# Fitting an antibody to a Streptomyces acyl carrier protein

One serine, set in an Asp-Ser-Leu motif, distinguishes this binding site. In acyl carrier proteins, that serine normally anchors the phosphopantetheine arm that carries growing acyl chains. Our target is an acyl carrier protein from an unclassified Streptomyces, and the binder is an antibody Fv.

The target sequence: MTMIANIDDLRAQIAGALEVEPEEVADEAHFTEELDFDSLMLLEVATRVEKKYGIPVDDVLVSGAQSLAELHAFVVSKTADESAA

The starting antibody: VH: DVQLQESGPSLVKPSQTLSLTCSVTGDSITIFGLSWIRKFPGNRLEYMGYVRFDGKTYYNPSLKSRISITRDTSKNQYYLDLNSVTTEDTATYYCANLATGYWGQGTLVTVSA VL: DIVLTQSPATLSVTPGNSVSLSCRASQSIGINLHWYQQKSHESPRLLIKFGDFLQSGIPSRFSGSGSGTDFTLSINSVETEDFGMYFCQQTHSKNLTFGGGTKLEIK

Here is the predicted structure of the unmutated complex.
């Protein structure tokens, strides 16, 4: 299991939820205002993050991340205690 | 544009239930859930709790015995009930989506005999 | 509960000067620290998420730094519209908490 999240893996998860190509998910694109995320898409992303990184779905949703860049920083921060990275 | 607006009584007597409504316009706000926060005299902010888009709730343990947060998705409204209020519950009450940073205008509720 | 201690409680500054506001957490919260501004008779306005992510529409004179327990909000060349209250807020735990605030006022 990877201790440090790869931003391109997260991009692929988001793109999968949106049914778009990963290249269409810019790092700073706002999930709800630019990418048209709905509640089920955000829950799907949070569920995939929990499955891969062990971060509870509630923690992902409470984080308030609204872009790939913010989500990646959040995930890295949550996993840093184990890797010292 | 997303807008949140609190409504309800401005004066509540001790021992009564404080009941507030948050009306939301705009579809995007409902996907993150809705939080209630209050600001006491002296500028102290207290997180009260949230209700998620799927109905799951979390309550501040200091309020857990007295608080209920509910929603009516058909009306796009969210509700706060705080039971057995005292003068210490006098505050400005806000609803907010903390993920997006959209807050309502706030409503002052005074608890006085 | 995670206690957020903001200092100073009040900061007096002449417009044009730069300031730094401190928020210290009672335990490590990683980067899960966010900054709000609240002017008189207004709702809180989100400035920065996750320690250093400047929000859309917020002037570039605002910046954030820090991780773990010590966080700083910096305002380069304070403008008259910047006066008001500043709060930090954490999302490390579901029991979200706010700092006590720093009042930024004209000197």
């Amino acid at each position: 299991m990877t201790m440090i999240a790869n931003i391109d893996d997260l991009r692929a998860q988001i793109a999968g939820a949106l049914e778009v190509e990963p290249e269409e998910v810019a790092d700073e694109a706002h999930f709800t205002e630019e990418l048209d995320f709905d509640s089920l898409m955000l829950l799907e992303v949070a569920t995939r993050v929990e499955k891969k990184y062990g971060i509870p779905v509630d923690d992902v949703l409470v984080s308030g991340a609204q872009s790939l860049a913010e989500l990646h920083a959040f995930v890295v921060s949550k996993t840093a205690d184990e890797s010292a990275a | 544009d997303v807008q949140l607006q609190e409504s309800g009584p401005s004066l509540v007597k001790p021992s009564q239930t404080l009941s507030l409504t948050c009306s939301v316009t705009g579809d995007s706000i409902t996907i993150f859930g809705l939080s209630w926060i209050r600001k006491f005299p002296g500028n102290r902010l207290e997180y009260m709790g949230y209700v998620r888009f799927d109905g799951k709730t979390y309550y501040n343990p200091s309020l857990k015995s007295r608080i209920s947060i509910t929603r009516d998705t058909s009306k796009n409204q969210y509700y706060l009930d705080l039971n057995s209020v005292t003068t210490e519950d006098t505050a400005t009450y806000y609803c907010a989506n903390l993920a997006t940073g959209y807050w309502g205008q706030g409503t002052l509720v005074t608890v006085s005999a | 509960d995670i206690v957020l201690t903001q200092s100073p409680a009040t900061l007096s500054v002449t417009p044009g000067n730069s300031v730094s506001l401190s928020c210290r957490a009672s335990q490590s919260i990683g980067i899960n620290l966010h900054w709000y501004q609240q002017k008189s008779h207004e709702s809180p306005r989100l400035l920065i998420k996750f320690g250093d992510f400047l929000q859309s529409g917020i002037p570039s004179r605002f910046s954030g730094s820090g991780s773990g327990t010590d966080f700083t909000l910096s305002i380069n060349s304070v403008e008259t519209e910047d006066f008001g209250m500043y709060f930090c807020q954490q999302t490390h735990s579901k029991n979200l908490t706010f700092g006590g605030g720093t009042k930024l006022e004209i000197k």

Every structure here is predicted, and every outcome is computed from those structures rather than measured. Residues are numbered sequentially along each chain, not by an antibody convention. Each design is built on, and compared with, the running best.

## Heavy-chain Phe53Trp

Heavy-chain Phe53, in CDR-H2, rests against the target's Ser39, the motif serine. Is tryptophan here harmful or helpful?

Very harmful, the prediction says. No reliable binding arrangement emerges, perhaps because the larger ring lacks room. The starting design remains the running best.

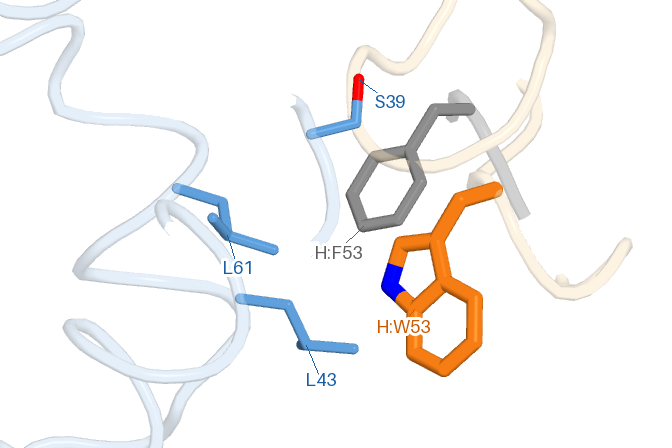
Heavy-chain Phe53Trp near target Ser39, Leu43 and Leu61, with the old side chain gray, the new one orange and target residues blue. Dashes in these pictures mark polar contacts in a single prediction; the discussion ignores those that don't recur across predictions.

## Light-chain Asn32Leu

Light-chain Asn32, in CDR-L1, lies against target Phe74. Should we expect leucine to leave binding intact, or change it?

Change it for the better, according to the model. Leucine keeps Phe74 and also reaches Ser77 and Lys78. A nonpolar side chain probably suits the aromatic ring and lysine's hydrocarbon stem better than an amide does. This becomes the running best.

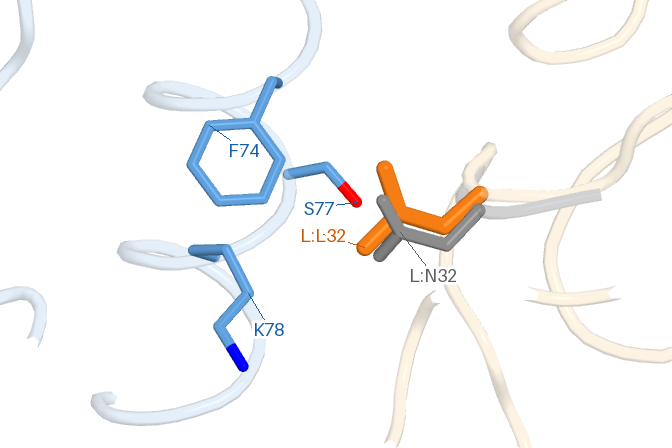
Light-chain Asn32Leu beside target Phe74, Ser77 and Lys78.

## Heavy-chain Leu98Gln

Heavy-chain Leu98, in CDR-H3, has no consistent contact with the target. Does glutamine leave binding unchanged?

Yes, predicted binding is about the same. Glutamine only grazes target Gly64, apparently adding little, and is not kept.

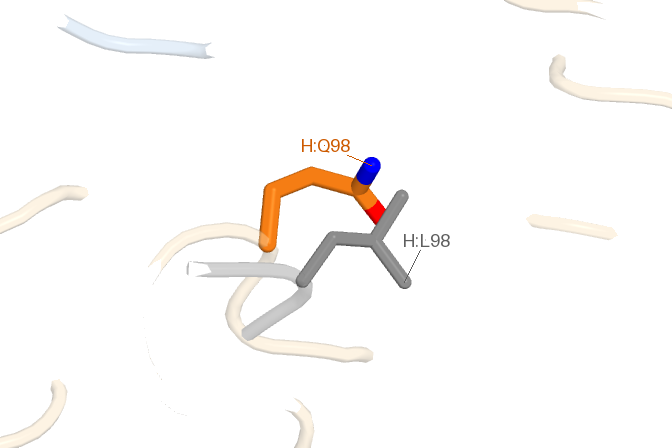
Heavy-chain Leu98Gln, with no target residue near enough to draw.

## Heavy-chain Phe32Arg

Heavy-chain Phe32, in CDR-H1, leans on target Leu42. How does arginine affect recognition of the target?

Predicted recognition suffers badly. Arginine finds no lasting partner and the antibody shifts, separating heavy-chain Ile31 from target Thr32 and light-chain Phe50 from target Gly64. A charged group is probably a poor match for this hydrophobic spot, and the substitution is dropped.

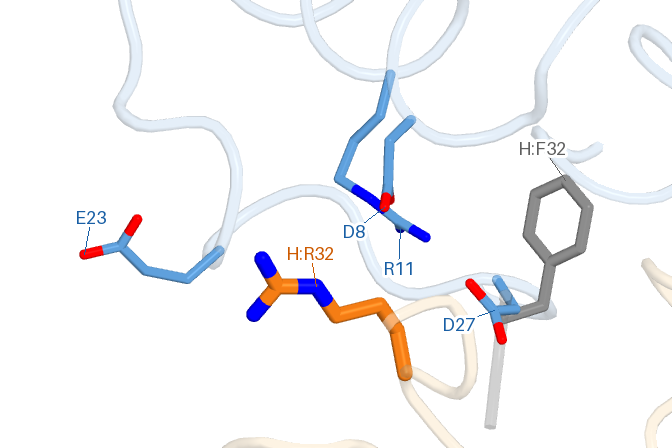
Heavy-chain Phe32Arg with the old binder laid onto the new pose, showing target Asp8, Arg11, Glu23 and Asp27.

## Heavy-chain Leu98Gln with light-chain Thr91Val and Ser93Thr

In CDR-L3, light-chain Thr91 brushes target Val62 and Ser63, while light-chain Ser93, like heavy-chain Leu98, has no regular partner. Should these three substitutions go into an affinity-maturation round?

Yes, together they are predicted to boost binding. Gln98 now meets target Val62 and hydrogen-bonds to its backbone, Val91 settles against Ser63, and Thr93 skims Asp59. Light-chain His34 gains a hydrogen bond to the Ser63 backbone, although light-chain Phe50 loses Gly64.

Backbone groups are good partners for polar side chains, which may explain the gain. Gln98 did little alone, so the benefit seems to need one or both light-chain changes. All three enter the running best.

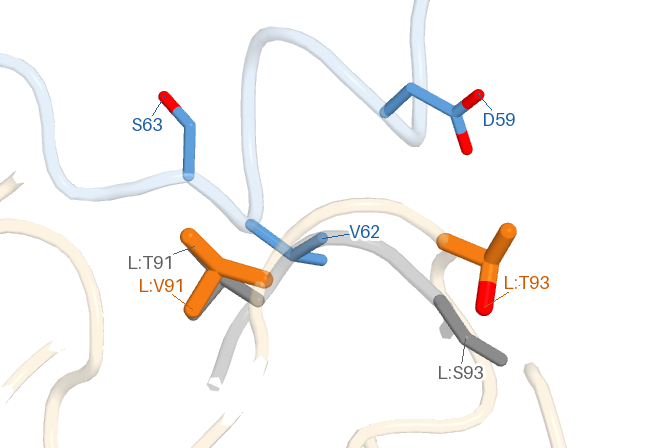
Light-chain Thr91Val and Ser93Thr near target Asp59, Val62 and Ser63.

## Light-chain Phe50Asn

Light-chain Phe50, in CDR-L2, spans target Ser63, Ala65, Glu70 and Phe74. Is asparagine worth trying?

Probably not, as predicted binding falls steeply. The model cannot place the antibody with confidence. A small amide presumably cannot cover the surface that the ring does, so Phe50 stays.

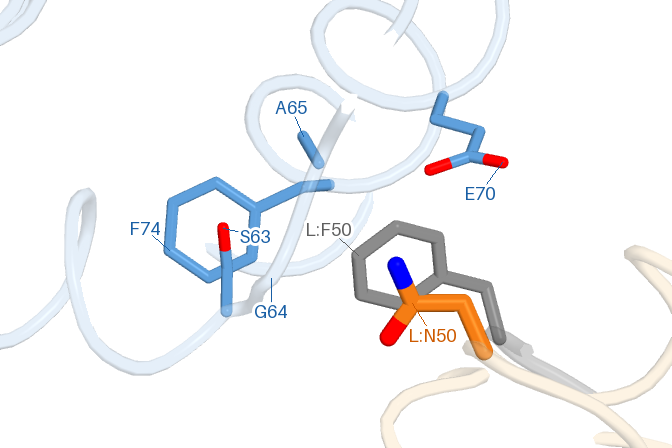
Light-chain Phe50Asn among target Ser63, Gly64, Ala65, Glu70 and Phe74.

## Light-chain His92Glu

Light-chain His92, in CDR-L3, makes a backbone hydrogen bond with target Lys78 and also hydrogen-bonds to Asp81. Does glutamate help or harm the complex?

Neither, since the prediction is roughly neutral. Glutamate keeps the backbone bond and forms a salt bridge with Lys78, but it brings negative charge close to Asp81. Attraction and repulsion may cancel. His92 stays.

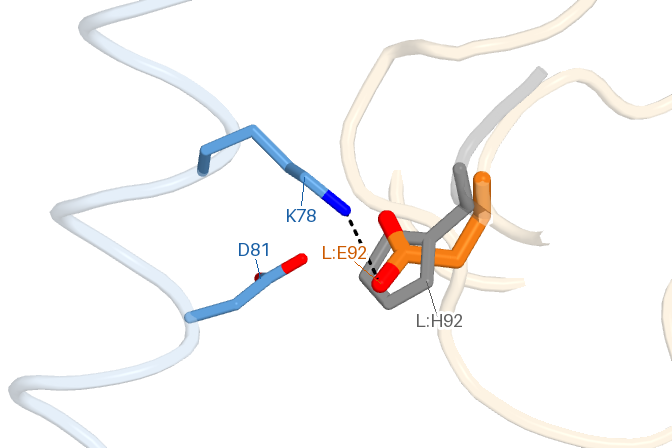
Light-chain His92Glu beside target Lys78 and Asp81.

## Heavy-chain Thr100Asn with light-chain Val91Leu and His92Lys

Heavy-chain Thr100, in CDR-H3, just reaches target Thr32. Light-chain Val91 sits against target Ser63, and His92 bonds with Lys78 and Asp81. Will binding stay intact when all three change?

No, it is predicted to become much weaker. Asn100 grazes target Gln66, Leu91 keeps Ser63, and Lys92 forms a salt bridge with Asp81 but gives up Lys78. The antibody shifts, pulling heavy-chain Phe53 off target Ser39 and Leu40 and breaking light-chain His34's bond to Ser63.

The new salt bridge seems poor compensation, though no single substitution can be blamed. None is kept.

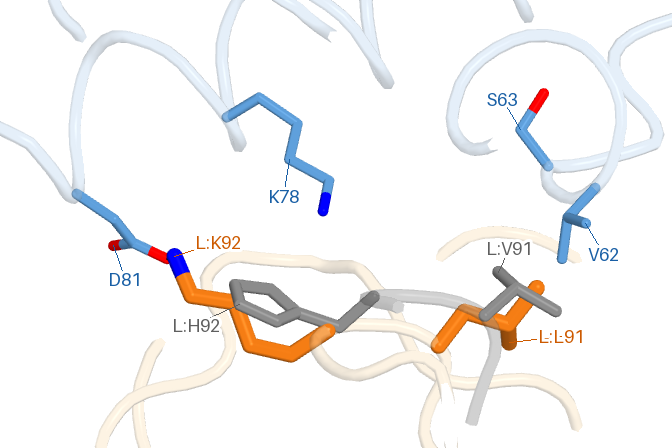
Light-chain His92Lys and Val91Leu near target Val62, Ser63, Lys78 and Asp81.

## Heavy-chain Tyr102Gln

Heavy-chain Tyr102, in CDR-H3, hydrogen-bonds to target Glu33. Is binding unchanged with glutamine?

Essentially yes, in the model. Glutamine has no dependable target contact, which suggests that the lost bond matters little, perhaps because water can replace it. The running best keeps tyrosine.

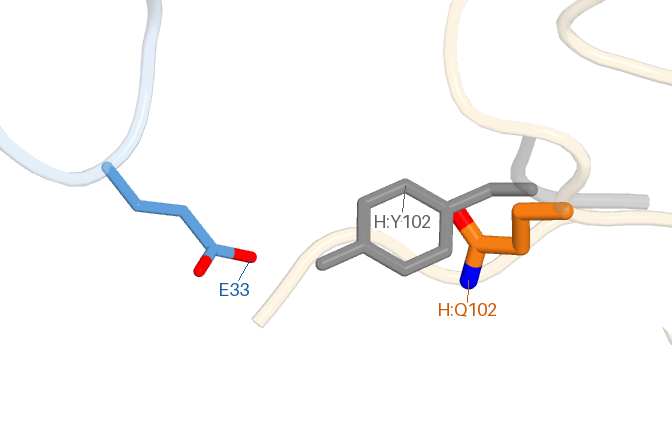
Heavy-chain Tyr102Gln near target Glu33.

## Light-chain Leu32Tyr

Light-chain Leu32 nestles against target Phe74, Ser77 and Lys78. What does tyrosine do to recognition?

Computed recognition deteriorates sharply, and no convincing complex forms. Since leucine improves on the similarly sized asparagine, the likely problem is a ring too bulky for the space. Leucine stays.

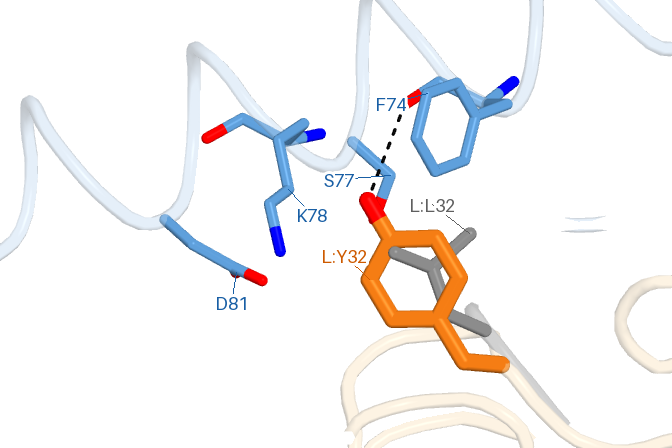
Light-chain Leu32Tyr beside target Phe74, Ser77, Lys78 and Asp81.

## Heavy-chain Ala99Gly with light-chain Phe50Lys and Lys94Arg

Heavy-chain Ala99, in CDR-H3, lightly touches target Gly64 and Gln66. Light-chain Phe50 covers its patch around target Phe74, and light-chain Lys94, in CDR-L3, forms a salt bridge with target Asp58. Does this trio belong in a maturation round?

No, it is predicted to undermine binding severely, leaving no trustworthy pose. Losing Phe50 is a natural suspect given the asparagine result, but this design cannot separate the three. The set is discarded.

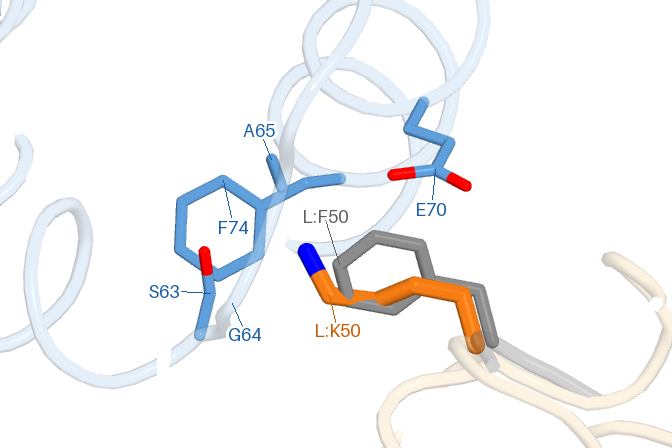
Light-chain Phe50Lys laid onto the earlier design's pose, with target Ser63, Gly64, Ala65, Glu70 and Phe74.

## Heavy-chain Phe32Val with light-chain Ile31Val and Lys49Phe

Heavy-chain Phe32 now contacts target Leu61. Light-chain Ile31, in CDR-L1, lies along target Ala73 and Ser77. Light-chain Lys49, a framework residue, forms a salt bridge with target Glu70 and hydrogen-bonds to the Gly64 backbone. Is this combination worth making?

Probably not, since a large drop in binding is predicted. Val32 touches target Leu42 and Leu61, but Val31 retains only a backbone hydrogen bond with Ser77. Phe49 rests on Glu70 without either of lysine's polar interactions. Light-chain Gln55 also loses its hydrogen bond to Glu70, while light-chain His92 gains contact with target Lys78.

Stripping Glu70 of polar partners is plausibly costly, though the valines may contribute. The running best stands.

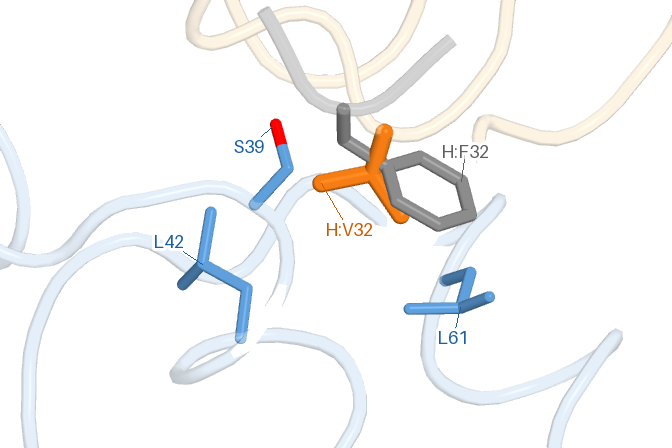
Heavy-chain Phe32Val near target Ser39, Leu42 and Leu61.

## Heavy-chain Phe32Tyr

Heavy-chain Phe32 still rests on target Leu61. Is tyrosine helpful or harmful?

Neither, by this prediction. Its ring contacts target Leu42 instead, probably preserving the nonpolar packing that arginine could not supply. Phenylalanine is retained.

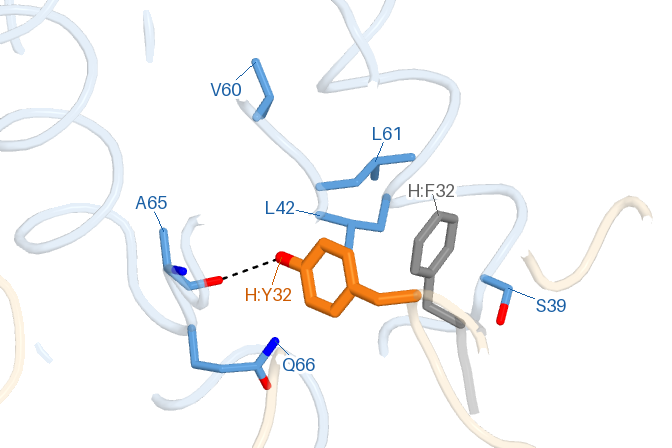
Heavy-chain Phe32Tyr among target Ser39, Leu42, Val60, Leu61, Ala65 and Gln66.

## Light-chain Lys94Arg

Light-chain Lys94 lies against target Asp58 and pairs with its charge. Should we expect arginine, on its own, to change binding?

Yes, and the computed change is for the better. Arginine keeps the salt bridge, reaches target Val62 and adds a backbone hydrogen bond with Asp59. Its longer reach and broad charged tip probably suit this acidic stretch. This becomes the running best, and suggests that arginine was not the trouble in the earlier trio.

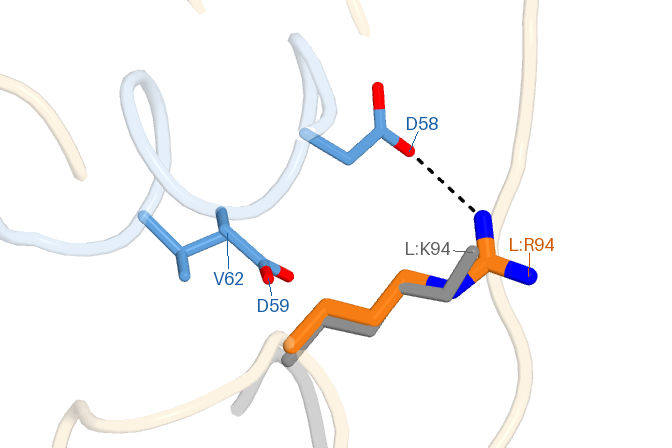
Light-chain Lys94Arg beside target Asp58, Asp59 and Val62.

## Heavy-chain Ala99Asp

Heavy-chain Ala99 makes glancing contact with target Leu42, Gly64 and Gln66. Does aspartate leave binding unchanged?

Yes, modelled binding hardly moves. Aspartate hydrogen-bonds to target Ser39 and makes a backbone hydrogen bond with Gln66, but heavy-chain Phe32 loses target Leu61 and light-chain Arg94 loses Val62. The gains and losses may balance, and alanine stays.

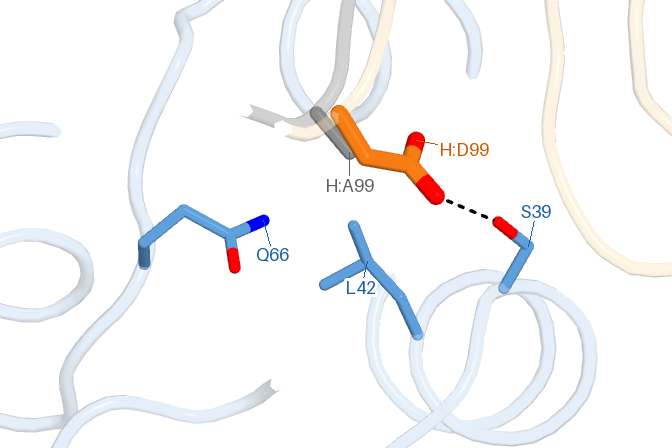
Heavy-chain Ala99Asp near target Ser39, Leu42 and Gln66.

## The resulting antibody

The best design overall carries heavy-chain Leu98Gln and light-chain Asn32Leu, Thr91Val, Ser93Thr and Lys94Arg. It is predicted to bind far better than the start, with a confidently modelled interface.

Its sequence: VH: DVQLQESGPSLVKPSQTLSLTCSVTGDSITIFGLSWIRKFPGNRLEYMGYVRFDGKTYYNPSLKSRISITRDTSKNQYYLDLNSVTTEDTATYYCANQATGYWGQGTLVTVSA VL: DIVLTQSPATLSVTPGNSVSLSCRASQSIGILLHWYQQKSHESPRLLIKFGDFLQSGIPSRFSGSGSGTDFTLSINSVETEDFGMYFCQQVHTRNLTFGGGTKLEIK

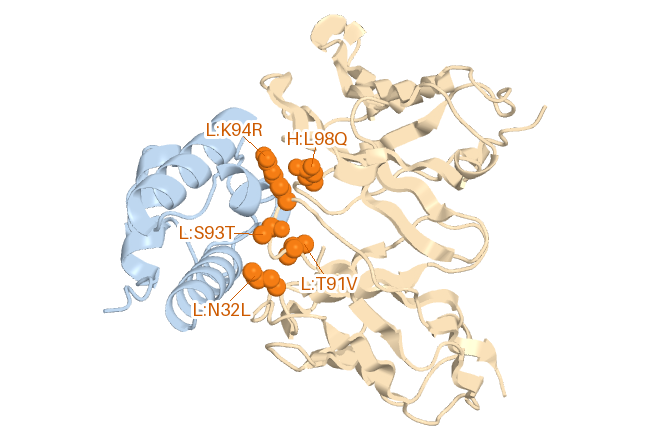
The final complex, with the target pale blue, the binder pale orange and side chains that differ from the start as orange spheres.

## What this target wants

The predictions favor well-sized nonpolar side chains on two patches. Around target Ser39, Leu42, Leu43 and Leu61, that means phenylalanine at heavy-chain 53 and phenylalanine or tyrosine at heavy-chain 32. Around target Phe74, it means light-chain Phe50 and Leu32.

Between the patches, they favor hydrogen bonds to the target's Val62 and Ser63 backbone from heavy-chain Gln98 and light-chain His34, seen with light-chain Val91 and Thr93 in place. Acidic target residues pair with positive partners: Asp58 with light-chain Arg94 and heavy-chain Arg52, and Glu70 with light-chain Lys49.

The predictions argue against larger rings at heavy-chain 53 or light-chain 32, arginine at heavy-chain 32, and giving up the ring at light-chain 50. Heavy-chain 99 and 102 and light-chain 92 each tolerate a substitution, but a new hydrogen bond or salt bridge brings no predicted gain there when it costs another interaction.